# Editing a minibinder against Treponema nucleoside 2-deoxyribosyltransferase

The target is nucleoside 2-deoxyribosyltransferase from Treponema.

Target sequence: MRNKIYVIKGMPHEQQDQCCTIDVGKVLANEYKKNPSDFEKESKFDAFCYFRQIIDSVIEPGKTRIVFSNLGILLEKDFALDVPRFFLEYAKDYQVFVLQGPFNIVDGNKLVWNVDNPENKIEFAQGVIENLNQE

Starting minibinder: QEPASEDDLEELEVLFELYIRFFRRRRRRNDDGPSSQILERLQELIKKMNPDELSAFVKKQFRKFGSEARYVIDLILDR

A model of the two together, with the target as the first chain:
């Protein structure tokens, strides 16, 4: 098992009892509602560590697979987040899946939200992501 | 279209507030940067709301943010 990010259209068919689903936008919004000033301070100083702490706190114990969805907030310029690295850190300990949602896969290594504005993208190194053609 | 859930309404309100804060920063820096993914998500969430929910949301944002809410609401509704 290598550090890979699997892009899927729907939930994995196998080992669903080992999956933790994380709606990133809702998880971060919930944390902002609880602690707005902490969120603001951390987003300017170190969004990587702060968002990691939030996500880690909601991962169910004993799960080996994470399915991330609703990723758009991570691309917000003001956070200056290294999004590929953010997901690859989870891939060290988990099998990581990303729900494609509205993203298009471009050149085999890019998730592009709006093809008319391709600057809104998540660009991985070649060979890091795999497109799983699930229904 | 899936109808709005309570979680959707909570996300909408939080993202609206975050967009206002980032909008204020961009204006102070005269920065036209790329389109915000928060704006795209706000547009998705707004499409789930019925007219009564939308009216209540709009009134709430005007109470919190005044004229800045009007500007952002116009962006979300493609006005």
């Amino acid at each position: 098992m290598r550090n890979k990010i699997y892009v899927i259209k729907g939930m994995p068919h196998e080992q669903q009892d080992q999956c933790c689903t994380i709606d990133v936008g809702k998880v971060l919004a919930n944390e902002y509602k609880k602690n707005p000033s902490d969120f603001e301070k951390e987003s300017k100083f170190d969004a990587f560590c702060y968002f990691r702490q939030i996500i880690d706190s909601v991962i169910e114990p004993g799960k080996t697979r994470i399915v991330f969805s609703n990723l758009g907030i991570l691309l917000e310029k003001d956070f200056a987040l290294d999004v590929p690295r953010f997901f690859l850190e989870y891939a060290k300990d988990y099998q990581v899946f990303v729900l494609q949602g509205p993203f298009n896969i471009v050149d085999g290594n890019k998730l592009v939200w709006n093809v008319d504005n391709p600057e809104n993208k998540i660009e991985f190194a070649q060979g890091v992501i795999e497109n799983l053609n699930q229904e | 279209q899936e109808p709005a859930s309570e979680d959707d309404l909570e996300e909408l309100e939080v993202l609206f507030e975050l967009y206002i804060r980032f909008f204020r920063r961009r204006r102070r820096r005269n920065d036209d940067g790329p389109s915000s993914q928060i704006l795209e998500r706000l547009q998705e969430l707004i499409k789930k709301m019925n007219p009564d929910e939308l009216s209540a949301f709009v009134k709430k944002q005007f109470r919190k943010f005044g004229s800045e809410a009007r500007y952002v609401i116009d962006l979300i509704l493609d006005r």

Every structure and outcome here comes from prediction, and no affinity has been measured.

## The first helix and the loop beyond it

The first mutant combines Glu11Ser, Gln37Ser and Arg41Leu, and comes out far behind the starting design, with no reliable pose. In the starting design, binder Glu11 forms a salt bridge with target Lys26 and a hydrogen bond to Asn70, while binder Gln37 lies against target Gly72, Leu75, Trp113 and Asn120. Shortening both may cost more than is gained by removing binder Arg41's positive charge from beside target Lys26.

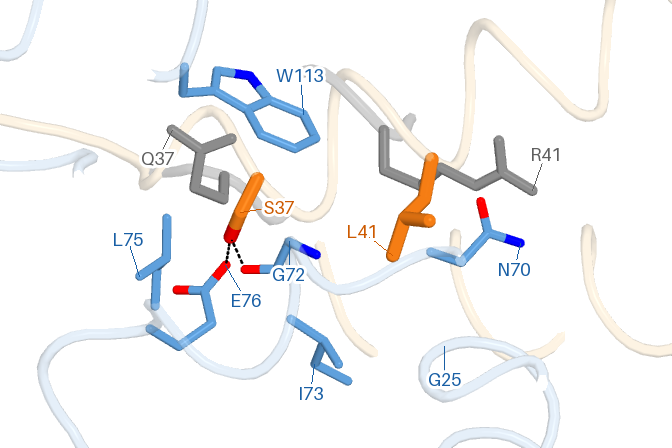
Gln37Ser and Arg41Leu near target Asn70, Gly72 and Trp113, with old side chains in gray, new ones in orange and target residues in blue. Here and below, any dashes link polar atoms that lie close in one sampled model; the text follows the consensus of the predictions, so the two can differ.

With Glu11Ile, Ile38Met and Glu40Leu, the modelled interface deteriorates sharply and the binder's position becomes uncertain. Isoleucine cannot make Glu11's polar contacts, though the other edits also disturb packing: binder Ile38 rests on target Glu76, and binder Glu40 on target Trp113.

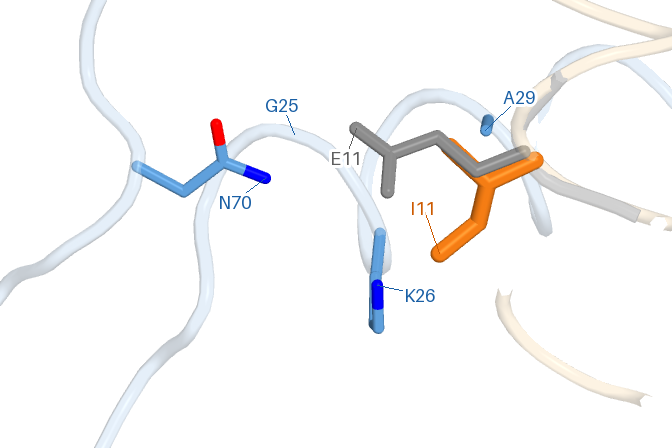
Glu11Ile, overlaid on the earlier pose, beside target Lys26 and Asn70.

Leu15Gln with Glu44Asp comes out behind, again without a dependable pose. Binder Leu15 only grazes target Ile73, and binder Glu44 only grazes target Pro102 and Trp113, so the contacts offer little explanation.

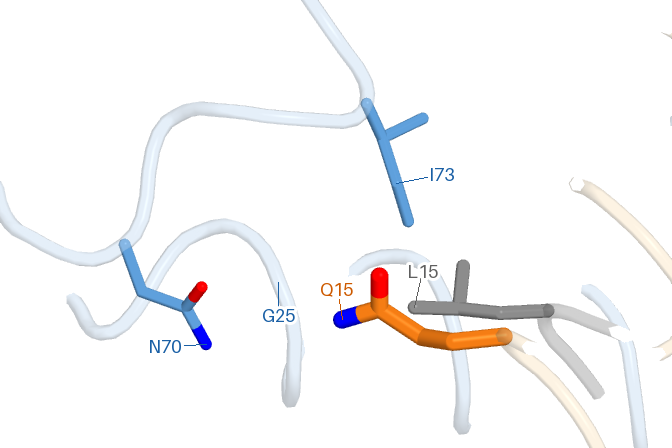
Leu15Gln near target Gly25, Asn70 and Ile73.

Leu15Ile, Phe22Val and Glu44Leu together fall far behind and cannot be placed with confidence. The most substantial contact at stake belongs to binder Phe22, which spans target Glu76, Asp78 and Phe79. Valine may be too short to cover that surface.

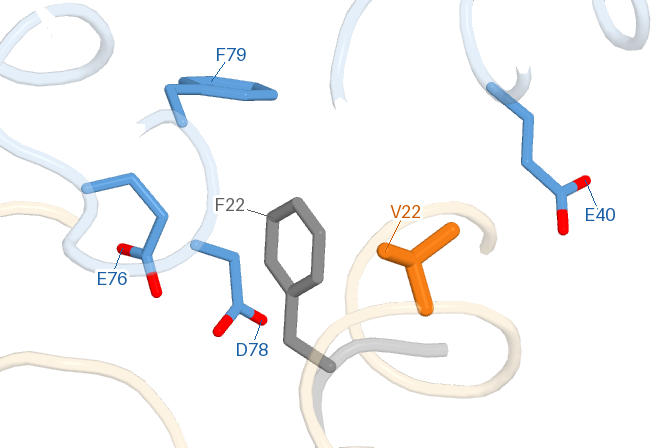
Phe22Val, superposed on the earlier pose, facing target Glu76, Asp78 and Phe79.

Gly33Asp, Gln37Ala and Ile38Ala improve the modelled interface, and this mutant becomes the current lead. Binder Ala37 still touches target Gly72, Leu75 and Trp113, and its backbone now hydrogen-bonds to Asn120. Binder Ala38 adds a backbone hydrogen bond to target Glu76, and binder Arg29 gains a salt bridge with target Asp78. The new Asp33 hardly touches the target. The trimmed loop may settle closer, though no edit can be credited alone.

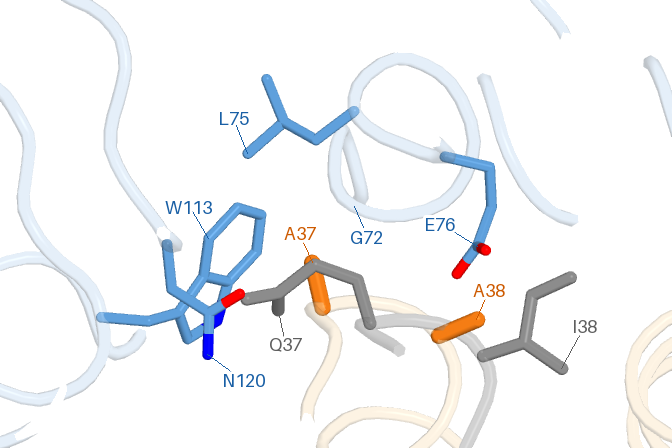
Gln37Ala and Ile38Ala among target Gly72, Leu75, Glu76, Trp113 and Asn120.

Adding Glu11Asp, Leu15Gln and Ser35Pro puts the design far behind the current lead, with no trustworthy pose. Binder Leu15 and Ser35 have little or no target contact to lose. Aspartate keeps Glu11's charge but shortens its reach toward target Lys26 and Asn70, and proline may constrain the loop.

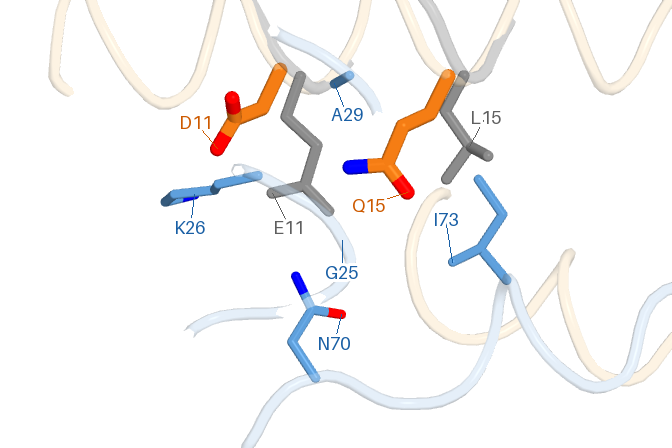
Glu11Asp and Leu15Gln, overlaid on the earlier pose, near target Lys26, Asn70 and Ile73.

## The surfaces around target Phe79 and Tyr32

The prediction drops steeply for Phe22His with Glu44Asp. Binder His22 hydrogen-bonds to target Glu76 and still meets Asp78, but loses Phe79. Binder Asp44 gives up a marginal contact with target Trp113. Nonpolar packing against target Phe79 seems to be worth more than the new hydrogen bond.

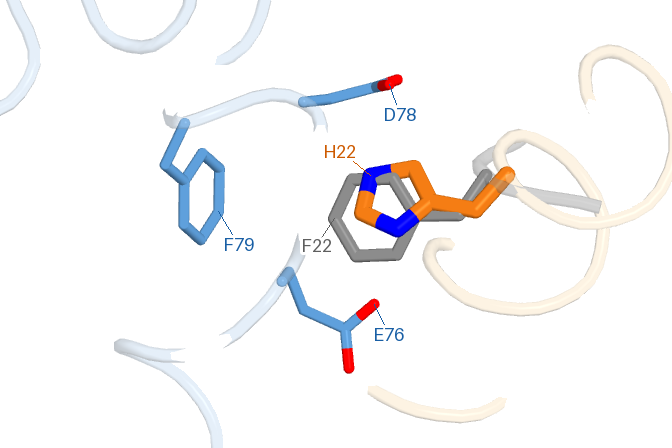
Phe22His beside target Glu76, Asp78 and Phe79.

Val14Asp and Glu17Asp bring a large deterioration, and the pose is no longer dependable. In the current lead, binder Val14 sits against target Ala29 and Tyr32, and binder Glu17 packs against and hydrogen-bonds to the same tyrosine. Putting a carboxylate on that nonpolar patch is probably costly, and aspartate is also a poor helix former.

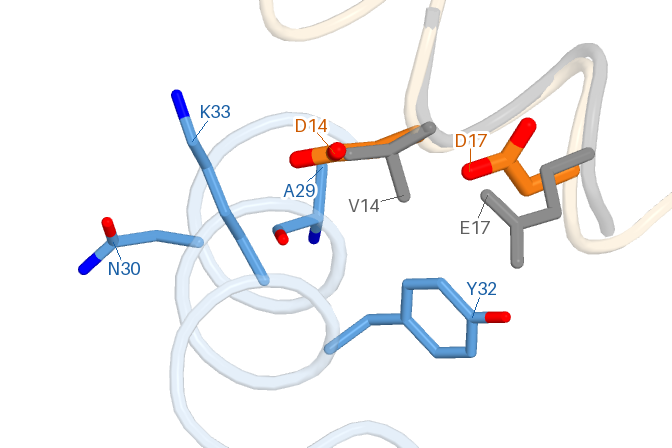
Val14Asp and Glu17Asp, superposed on the earlier pose, opposite target Ala29 and Tyr32.

A mutant carrying Val14Asp, Ser36Ala and Arg41Asp also trails by a wide margin, without a settled pose. Besides repeating the charge at binder position 14, it removes the hydroxyl of binder Ser36, which hydrogen-bonds to target Glu76, and replaces binder Arg41, which bonds to target Asn70. Their separate costs cannot be told apart.

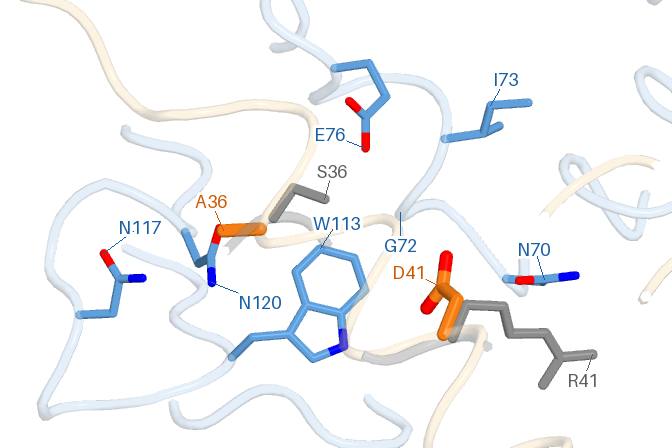
Arg41Asp and Ser36Ala, overlaid on the earlier pose, near target Asn70, Gly72 and Glu76.

## The Trp113 patch and the middle of the first helix

Ala37Arg, Glu40Asp and Glu44Leu come out far behind, leaving the binder's placement unresolved. Arginine brings a charge to the largely nonpolar spot that binder Ala37 occupies by target Gly72, Leu75 and Trp113. Aspartate at binder position 40 also offers less aliphatic chain to lay on that tryptophan. Either could contribute.

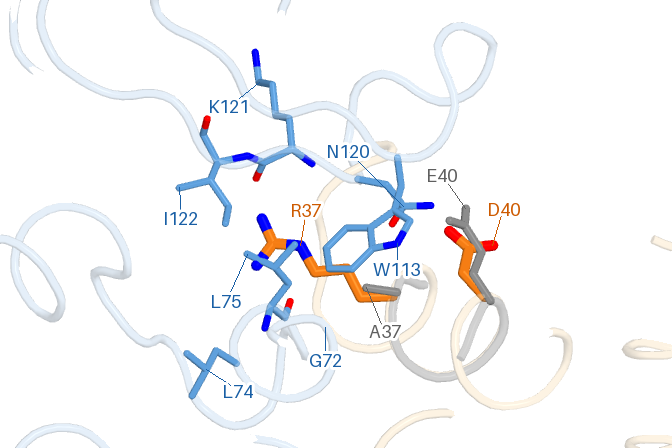
Ala37Arg and Glu40Asp, superposed on the earlier pose, near target Leu75, Trp113 and Asn120.

The modelled interface deteriorates heavily with Glu11Lys, Phe22Asp and Ala37Leu, and no convincing pose emerges. Binder Lys11 would face target Lys26, and binder Asp22 would sit by target Glu76 and Asp78. With repulsion likely at both sites, this says little about leucine at position 37.

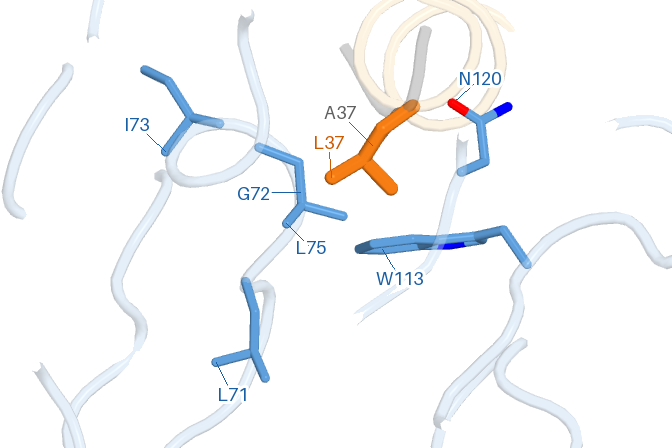
Ala37Leu, overlaid on the earlier pose, by target Gly72, Leu75 and Trp113.

Leu18Phe, Arg21His and Arg25Met land far behind the current lead. Binder Phe18 reaches beyond target Tyr32 to Leu28, Ala29, Phe39 and Ile73. However, binder His21 loses the arginine's hydrogen bond to target Tyr32 and salt bridge with target Glu40, and binder Met25 cannot keep the bridges to target Glu40 and Asp78. The pose shifts, and binder Asp8 and Glu10 part from target Lys26 and Lys33. The extra packing apparently does not repay these losses, even with binder Arg28 now pairing with target Glu40.

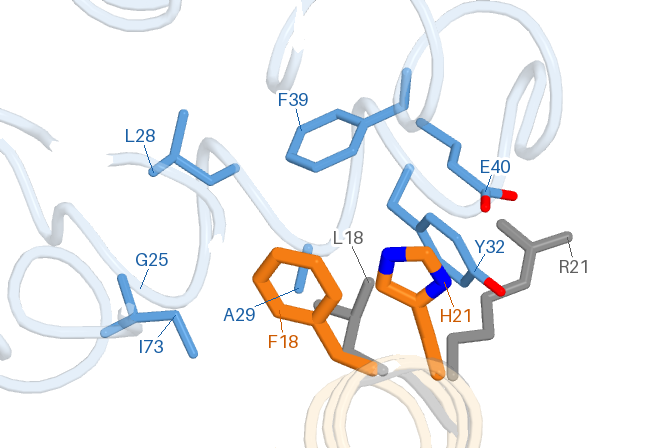
Leu18Phe and Arg21His near target Tyr32, Phe39 and Glu40, with the old binder laid onto the new pose.

Ala37Trp with Glu40Ile comes out ahead and becomes the current lead. Binder Trp37 covers target Gly72, Ile73, Leu75 and Glu76, and hydrogen-bonds to that glutamate, while binder Ala38 lets go of it. Binder Ile40 takes over the glutamate's place on target Trp113. Broader packing and an uncharged partner for the target's indole are plausible reasons, although the edits are not tested separately.

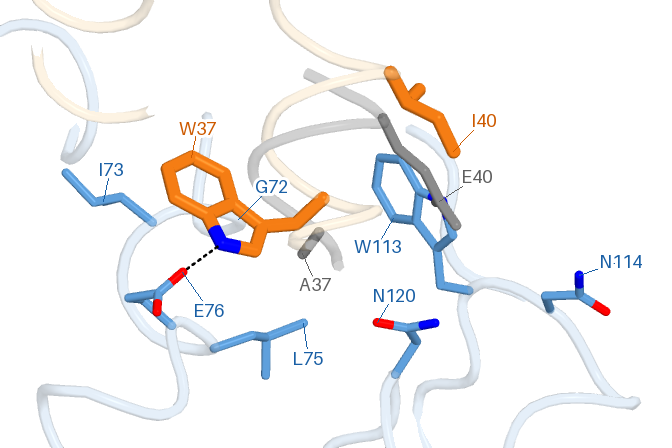
Ala37Trp and Glu40Ile against target Gly72, Ile73, Leu75, Glu76 and Trp113.

## Around target Lys26, Asn70 and Gly72

Glu11Asp, Val14Asp and Trp37Ala set the prediction back a long way, with no reliable pose. The binder loses its tryptophan's packing along target Gly72 to Glu76, but alanine has served there before. That puts more suspicion on the aspartates, which face target Lys26 and Ala29.

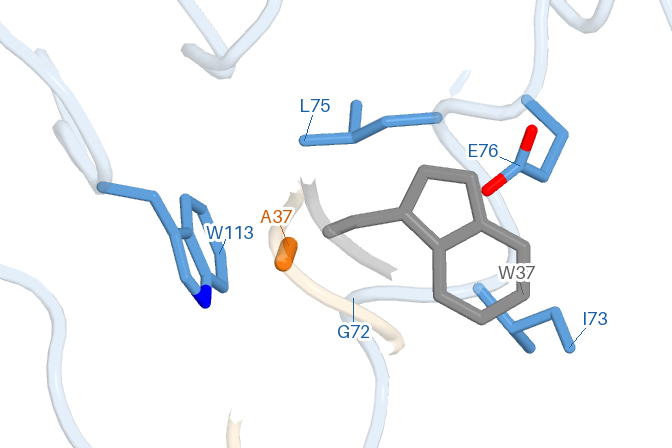
Trp37Ala beside target Gly72, Ile73, Leu75 and Glu76.

Val14Asp, Arg41Asp and Glu44Val finish far behind as well, and the binder cannot be placed securely. Binder Glu44 only brushes target Pro102, whereas Val14 packs against target Ala29 and Tyr32, and Arg41 bonds to target Asn70. Every mutant with Val14Asp has lost its pose, which suggests that this patch tolerates charge poorly.

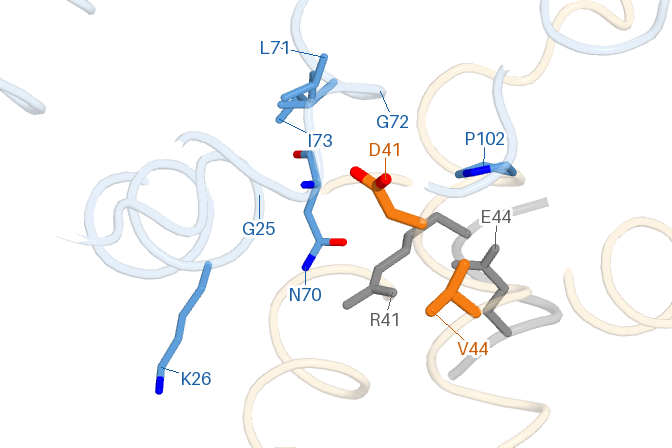
Arg41Asp and Glu44Val near target Lys26, Asn70, Gly72 and Pro102.

With Arg21Phe, Phe22Leu and Arg41Asp, the modelled interface improves, and all three edits pass into the current lead. Binder Phe21 trades polar contacts for packing on target Tyr32, Phe39 and Glu40, and binder Leu22 preserves the contacts with target Glu76, Asp78 and Phe79. Binder Asp41 stays against target Asn70, hydrogen-bonds to the backbone of Gly72, and removes a positive charge from beside Lys26.

The pose shifts, bringing binder Leu18 onto target Ala29, Phe39 and Ile73, while binder Asp8 and Glu11 lose their salt bridges with target Lys26. A larger nonpolar contact probably compensates. Arg41Asp is evidently acceptable in this setting, so its earlier appearances may have suffered from the accompanying Val14Asp.

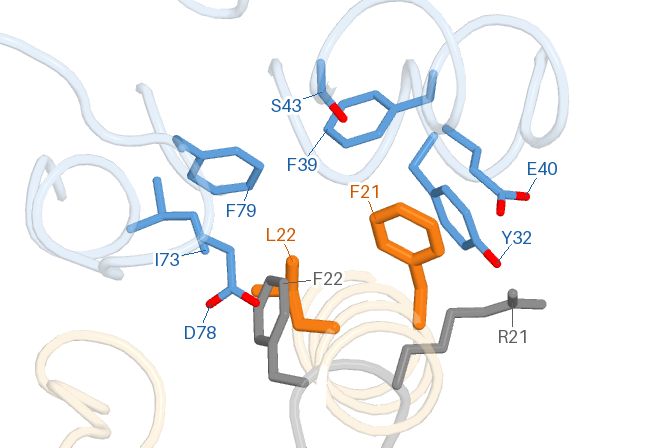
Phe22Leu and Arg21Phe facing target Tyr32, Phe39, Glu40, Asp78 and Phe79.

Glu11Asp, Trp37Ala and Phe65His come out far behind this lead. Binder Asp11 regains the salt bridge with target Lys26 but loses the hydrogen bond to Asn70. Binder Trp37 by now only skims target Glu76, and its replacement actually touches more, reaching target Gly72, Leu75, Trp113 and Asn120. The pose moves, however, and binder Tyr19 leaves target Glu76. Binder position 65 makes no steady target contact with either residue, so any effect there is presumably indirect. The contacts explain this drop only in part.

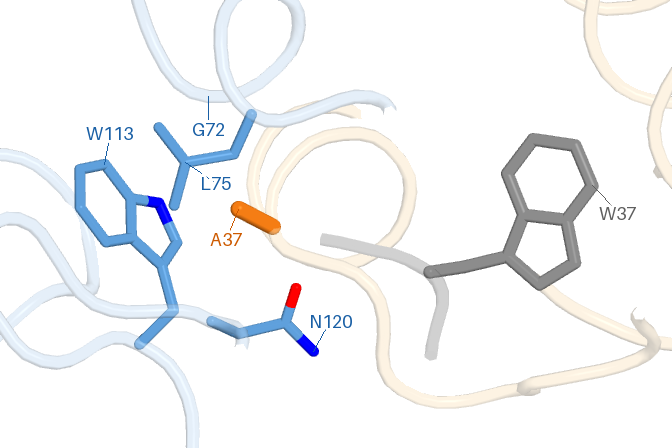
Trp37Ala near target Gly72, Leu75, Trp113 and Asn120, with the old binder laid onto the new pose.

## The second helix at target Phe103 and Trp113

The modelled interface deteriorates with Ser36Thr, Ile40Thr and Glu44Arg. In the current lead, binder Ile40 nestles among target Gly72, Phe103, Trp113 and Asn120. Threonine keeps the aromatic contacts and hydrogen-bonds to Asn120, but exchanges Gly72 for Pro102. Binder Arg44 bonds to target Asn70 in place of Trp113, and binder Thr36 adds a bond to target Lys77. These new hydrogen bonds bring no net gain, perhaps because a polar side chain suits the aromatic site less well.

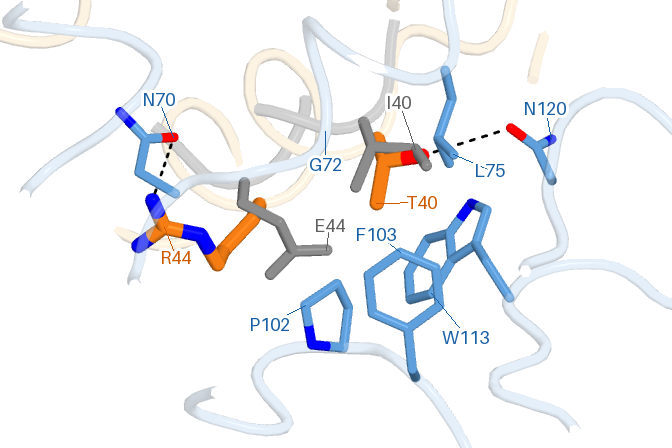
Ile40Thr and Glu44Arg near target Asn70, Pro102, Phe103 and Trp113.

Leu15Gln with Ile40Ala falls far behind in the prediction. Binder Gln15 keeps the contact with target Gly25, reaches Lys26 and hydrogen-bonds to Asn70. Binder Ala40 touches target Pro102 and Trp113 but loses Gly72, Phe103 and Asn120, and binder Arg26 no longer lies against target Lys77 and Asp78. An underfilled site at position 40 is a likely cause, though Leu15Gln has only ever appeared in mutants that fall behind.

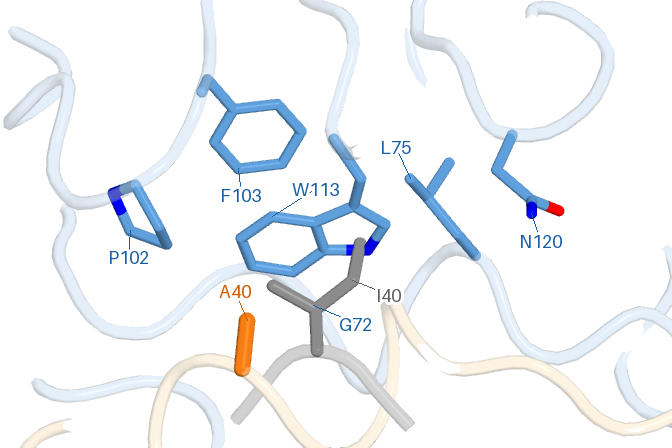
Ile40Ala among target Gly72, Pro102, Phe103, Trp113 and Asn120.

## The whole interface

The best design overall is the one produced by Arg21Phe, Phe22Leu and Arg41Asp, which also retains Gly33Asp, Ile38Ala, Glu40Ile and the tryptophan that replaces the original Gln37. It comes out far ahead of the starting design, with a confidently predicted interface.

Final sequence: QEPASEDDLEELEVLFELYIFLFRRRRRRNDDDPSSWALIDLQELIKKMNPDELSAFVKKQFRKFGSEARYVIDLILDR

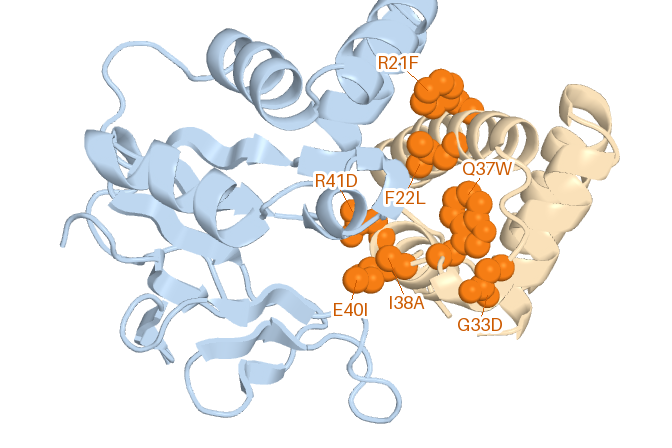
The final complex, with the target in pale blue, the binder in pale orange and side chains that differ from the start as orange spheres.

The predictions favor a nonpolar face along the binder's first helix: Val14 on target Ala29, Leu18 and Phe21 against target Tyr32 and Phe39, and leucine or phenylalanine at position 22 reaching target Phe79. Polar contacts border this face. Binder Glu11 hydrogen-bonds to target Asn70, binder Tyr19 bonds to target Glu76, and binder Arg26, Arg28 and Arg29 pair with the acidic patch of target Glu40, Glu76 and Asp78.

Beyond that helix, the predictions favor a loop whose backbone, at binder Ala38 and Leu39, bonds to target Glu76, followed by isoleucine at binder position 40 against target Phe103 and Trp113. Binder Asp41 suits target Asn70 and Gly72, and binder Glu44 bonds to target Trp113. Position 37 is less clear, since alanine and tryptophan each appear in an improved design and the tryptophan ends up making little contact.

The edits to avoid, on these predictions, are replacing binder Glu11 or Leu15, putting aspartate at position 14, and using a small or polar side chain at 22 or 40. Each was tested only alongside other edits, so these are trends across mutants. Added hydrogen bonds generally fail to make up for lost nonpolar packing in the modelled interface.